Point mutations in a minibinder against a Photorhabdus protein

The target is a protein, or possibly one domain of it, from Photorhabdus luminescens subsp. laumondii TTO1 (genome segment 15/17).

Target sequence: MQLSGIYGCSTRIQFSYMDSDGEKYLSNKGNDINLGATKTTDPGDLGVPDGAMIFMHVSVVWGNDNEARQTFLYKKGSQSTASYVISGTTLNNNLGLIDVA

Starting binder sequence: QRFELFSLLPDPDYLDADGPDGARARARNAEALSRFFHDLRAEMARRFLERHPNEEAAAEYIRSLDQAFEENRAEMRRVAREYGLDRLLAQ

Modelled complex:
């Protein structure tokens, strides 16, 4: 949910992922996520192939991107959800995994 | 498998640190951060109890979440001092 009238830097979910040869890619960008909002994304909707090793990557408008250390094996159709929070400033932000359910 | 991102990344009010517009931006950011942190905390508690109807375990999880947010605020304070934007420490 995004609160009306609150504007600020946008973040977008992406994924860094590796193919079977170890080449690293960056997925398509998800939709904008402004301060106070949350979005949930299926990596497949952003072009990540089933079976890829993935890391959460956050694109930060007006700042430095961040990338999580936690690796997941993307499994299409899995009902698991990993939840993250990004905070700090646009130039020095912290991206943390807060839940895996 | 799905991936969820909550944003607590405020406007870059450090770009207008000395002006009256900067003071208003800091007030908006502080209010927004307080509200969004409260909402996130409540939502994560609700989700935990749906999976694990054990209030003691939920309280422990929420304490760990509070710790993670405090670490994020501490980093914000460090960056603010490093950039000379001590007004972020007042939020």

All structures and binding effects here are computed rather than measured, and may be mistaken.

The first variant changes L to N at binder position 9, and the modelled interface is plausibly less stable. In the starting design, this loop leucine rests against target C9, V60 and S87 through T90. With asparagine, the binder cannot be placed reliably, which suggests that the site needs a nonpolar side chain. L9 stays.

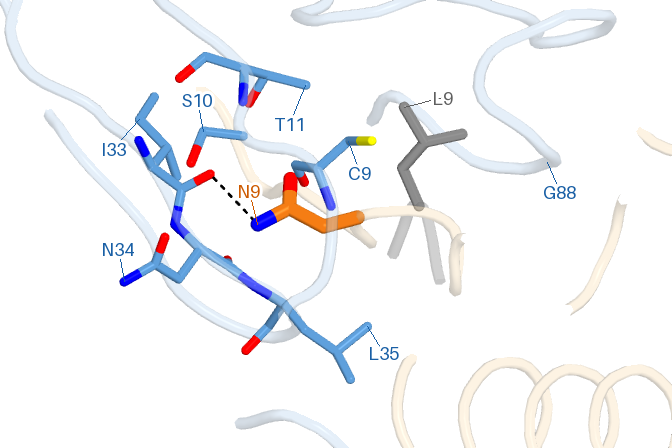
L to N at position 9 near target C9, T11 and G88, with the old side chain gray, the new one orange and target residues blue. Here and below, any dashes link polar atoms that lie close in one sampled model; the text follows the consensus of the predictions, so the two can differ.

Variant N to Y at position 29 is predicted to be strongly affinity-enhancing. The asparagine in helix 2 only grazes target L35, whereas tyrosine hydrogen-bonds to the backbone of target G88. The longer side chain probably spans a gap that asparagine cannot. Binder S7 and L9 also gain contacts with target T11, although binder L8 loses some packing. This becomes the best design so far.

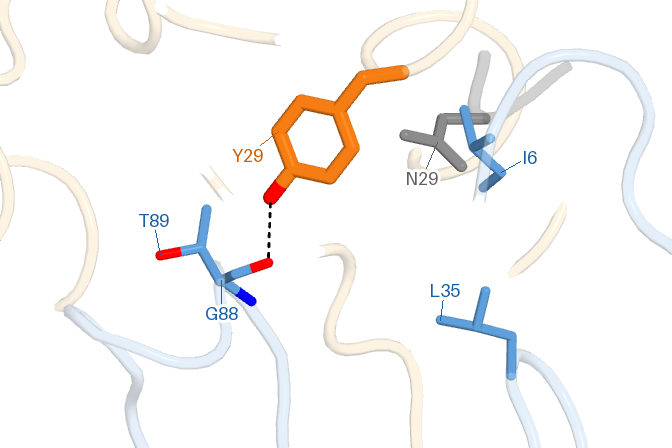
N to Y at position 29, with target I6, L35, G88 and T89.

For N to H at position 72, the model expects binding to rise. Histidine in helix 3 keeps the asparagine's hydrogen bond to target S87, adds one to target N94, and lies against target V85, N94 and L95. A polar ring seems well suited to this mixed surface, since it can both pack and hydrogen-bond. H72 is carried forward with Y29.

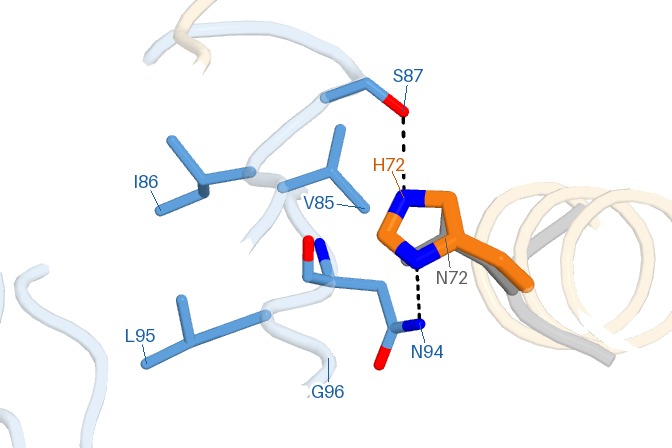
N to H at position 72, with target V85, S87, N94 and L95.

The modelled interface after L to P at position 8 is plausibly much less stable. Leucine, at the end of the binder's strand, touches target L35 and pairs its backbone with target I86 and G88. Proline makes only glancing contacts. It has no amide hydrogen to donate and restricts the backbone, so it likely breaks the strand pairing. L8 stays.

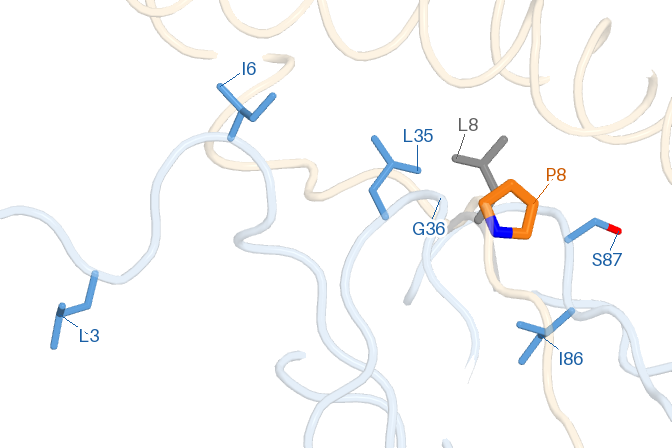
L to P at position 8, with target L35, G36 and I86.

Variant R to I at position 47 is predicted to lower affinity. The arginine in helix 2 merely brushes target S83, and isoleucine finds no lasting contact. Elsewhere, hydrogen bonds from binder L8 to target G88 and binder Y14 to target Y7 disappear, so the cost may be indirect. The mutation is dropped.

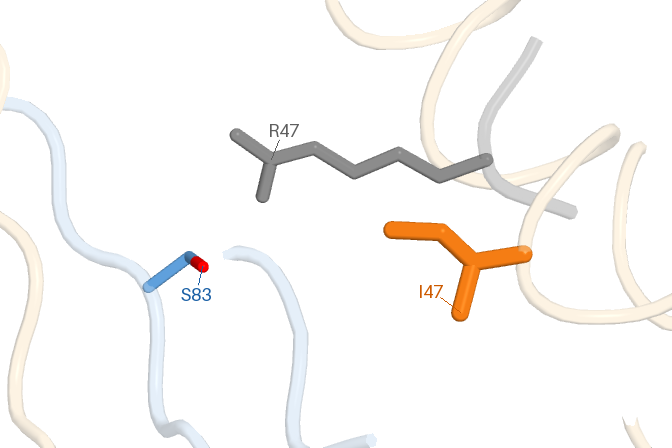
R to I at position 47, with target S83.

For R to Y at position 47, the model expects binding to fall sharply. Tyrosine reaches target A101, but the same hydrogen bonds are lost, and binder L8 leaves target L35. Both replacements suggest that a flexible, charged residue here helps the binder sit well, though its direct contacts do not explain why. R47 stays.

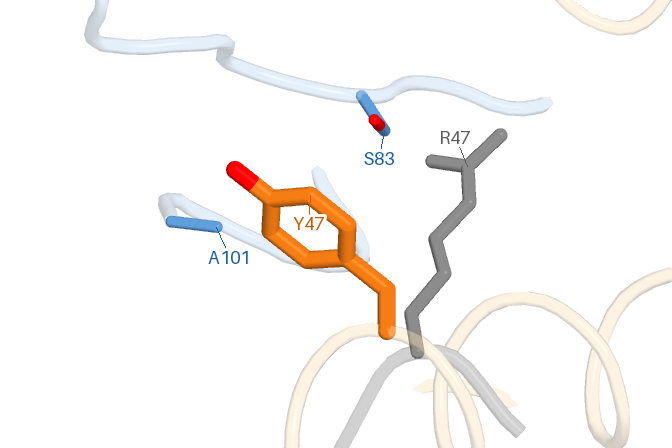
R to Y at position 47, with target S83 and A101.

After F to E at position 36, the computed interface is plausibly far less stable. Phenylalanine in helix 2 covers target G36 and V85, while glutamate retains only G36. A charge beside this nonpolar patch is probably costly, and new contacts from binder R24 and A25 to target Y7 do not compensate. The variant is set aside.

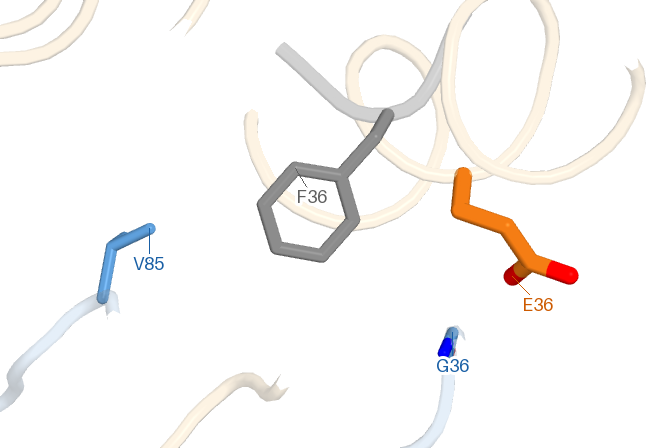
F to E at position 36, with target G36 and V85.

Variant F to L at position 36 is predicted to be strongly affinity-lowering. Leucine loses target G36 and scarcely reaches target V85. Taken with the glutamate result, this suggests that hydrophobicity alone is insufficient and that the ring's size and shape matter. F36 stays.

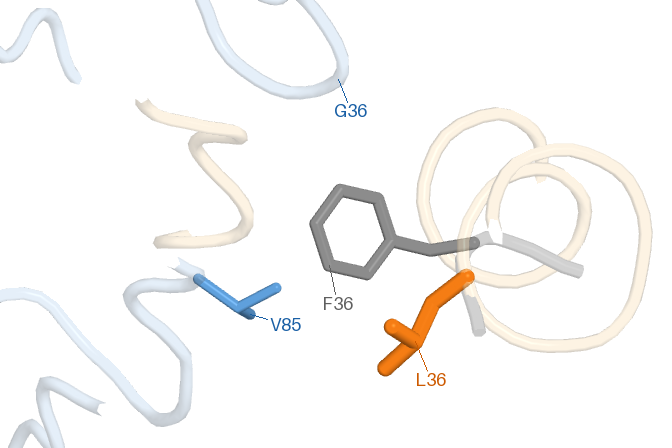
F to L at position 36, with target G36 and V85.

For E to N at position 75, binding is expected to rise. Glutamate in helix 3 leans on target N94, whereas the shorter, neutral asparagine sits against target S87 and hydrogen-bonds to it. Binder E71 now bonds to target N94 and binder V79 meets target G88, so the helix may be better seated. The gain comes despite losing the backbone bond between binder L8 and target G88, which therefore looks dispensable. N75 joins Y29 and H72 in the best design so far.

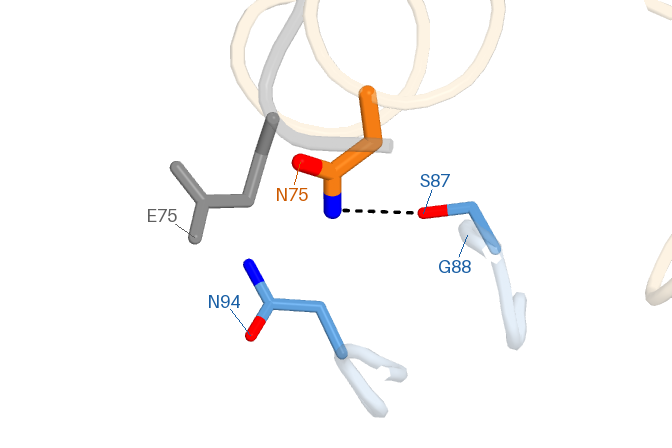
E to N at position 75, with the old binder overlaid on the new pose beside target S87, G88 and N94.

The modelled interface after F to H at position 6 is plausibly about as stable as before. Both rings lie on target T38, and both residues keep the strand's backbone pairing with target Y84 and I86. Histidine adds a hydrogen bond to T38, which may only repay the cost of taking a polar group out of water. F6 is retained.

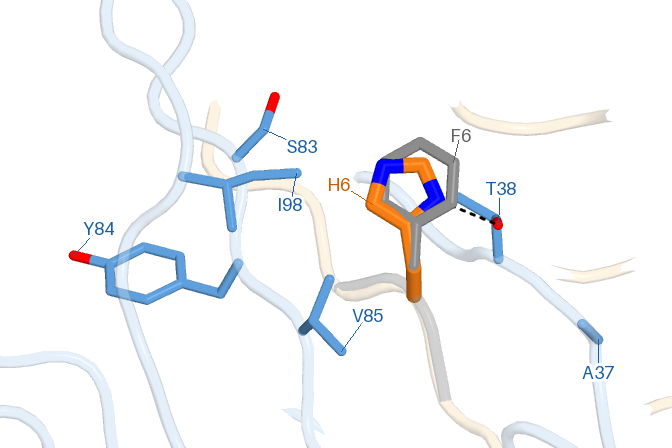
F to H at position 6, with target T38, Y84 and V85.

Variant L to N at position 9, now made on the best design so far, is predicted to lower affinity greatly. Leucine contacts target V60, I86 through T90, and N93. Asparagine keeps only I86, S87 and T89 of these. As before, a polar amide appears to be a poor substitute for leucine's nonpolar packing, and the mutation is dropped.

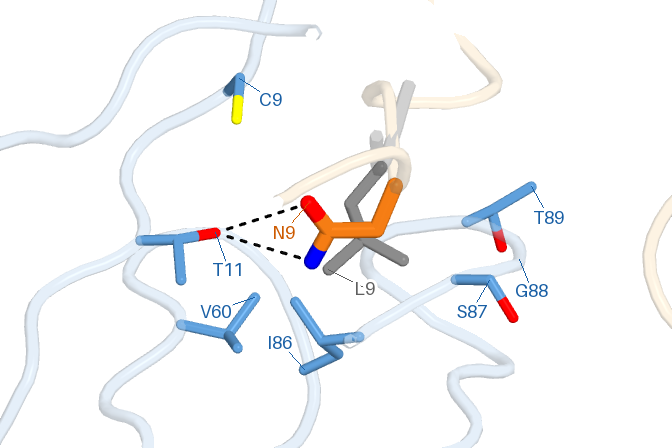
L to N at position 9, with target V60, I86, S87 and T89.

For L to F at position 9, the model expects binding to fall steeply. Phenylalanine gives up the leucine's contacts and touches only target C9, while neighbouring binder P10 loses its backbone bond to target T90. The ring is probably too bulky, so the site seems to select for shape as well as hydrophobicity. L9 stays.

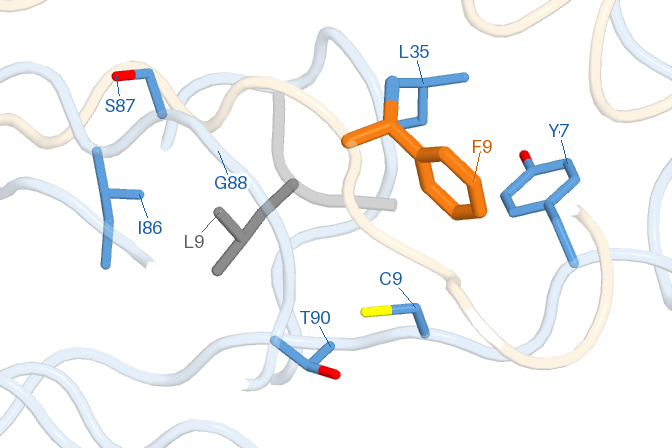
L to F at position 9, with target C9, I86 and T90.

After A to V at position 25, the predicted interface is plausibly less stable. Alanine in helix 2 has no persistent target contact, while valine reaches target Y7. The contacts do not explain the decline, although valine's branched side chain generally suits a helix less well. A25 stays.

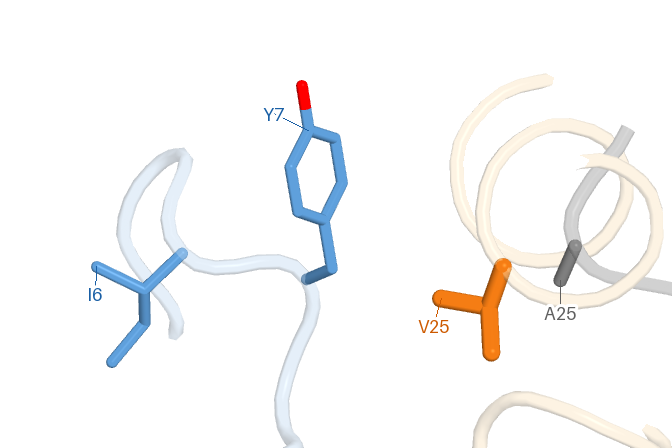
A to V at position 25, with target I6 and Y7.

Variant D to E at position 13 is computed to be affinity-lowering. Neither residue engages the target steadily from helix 1, and binder R2 and N75 even gain hydrogen bonds to target T81 and N94, respectively. The contacts leave this result unexplained. D13 is kept.

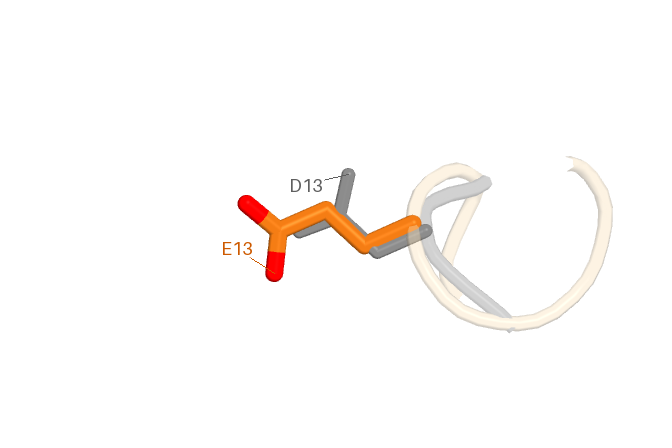
D to E at position 13, with no target residue near enough to draw.

For F to R at position 3, the model expects a large fall in binding. This strand phenylalanine nestles among target F15, P43, I54, M56, F72, A82 and Y84. With arginine, no reliable bound arrangement emerges, presumably because so hydrophobic a pocket cannot accommodate a charge. F3 stays.

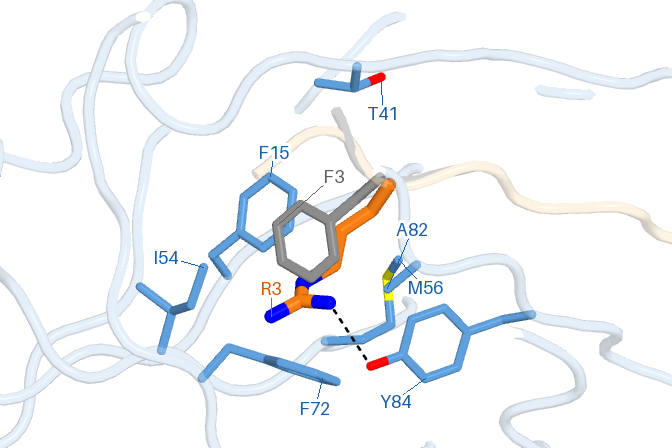
F to R at position 3, with target F15, I54, M56, F72 and Y84.

The modelled interface after L to M at position 40 is plausibly much less stable. Leucine in helix 2 presses against target I98, while methionine holds no consistent contact. Both are nonpolar, so leucine's branched, less flexible shape may be what keeps this contact in place. L40 stays.

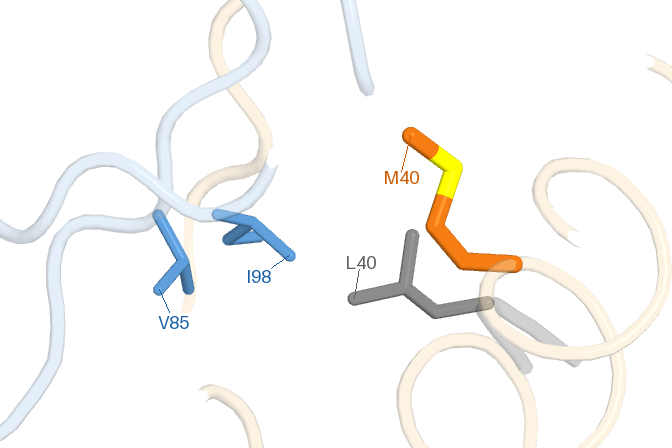
L to M at position 40, with target V85 and I98.

The best design overall carries N to Y at position 29, N to H at position 72 and E to N at position 75. It is predicted to bind far better than the starting design, with a confidently modelled interface.

Final binder sequence: QRFELFSLLPDPDYLDADGPDGARARARYAEALSRFFHDLRAEMARRFLERHPNEEAAAEYIRSLDQAFEEHRANMRRVAREYGLDRLLAQ

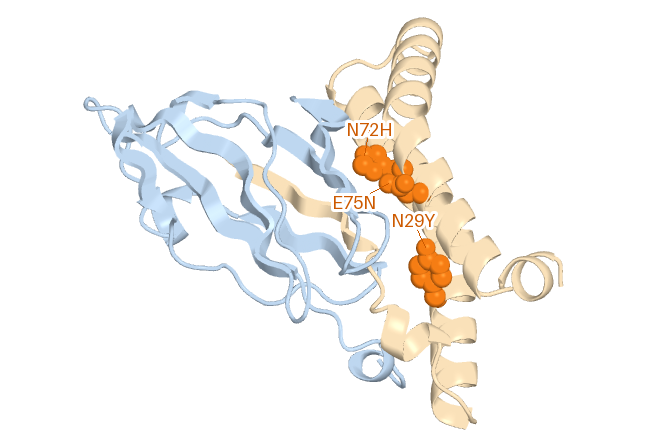
The whole final complex, with the target pale blue, the binder pale orange and the mutated side chains Y29, H72 and N75 as orange spheres.

The predictions favor a binder whose opening strand pairs its backbone with target S80 through I86 on one side and target G36 through T41 on the other. Hydrophobic side chains appear to anchor this segment: binder F3 in the pocket around target F15 and M56, binder L5 (never varied) against target I13 and V58, and binder L9 beside target V60, where leucine outperforms both a polar and a bulkier residue. Binder position 6 accepts either phenylalanine or histidine.

On the binder's helices, the predictions favor an aromatic ring at position 36 against target V85 and leucine at position 40 against target I98. Tyrosine is preferred at position 29, where it initially bonds to target G88 and in the final model rests on target L35. Histidine at position 72 and asparagine at position 75 supply hydrogen bonds and packing around target S87.

The predictions argue against proline at binder position 8, charges at positions 3 and 36, and even the mild nonpolar swaps tried at positions 36 and 40. They also favor leaving binder D13, A25 and R47 in place, although these hardly meet the target. An added contact does not by itself mean better predicted binding.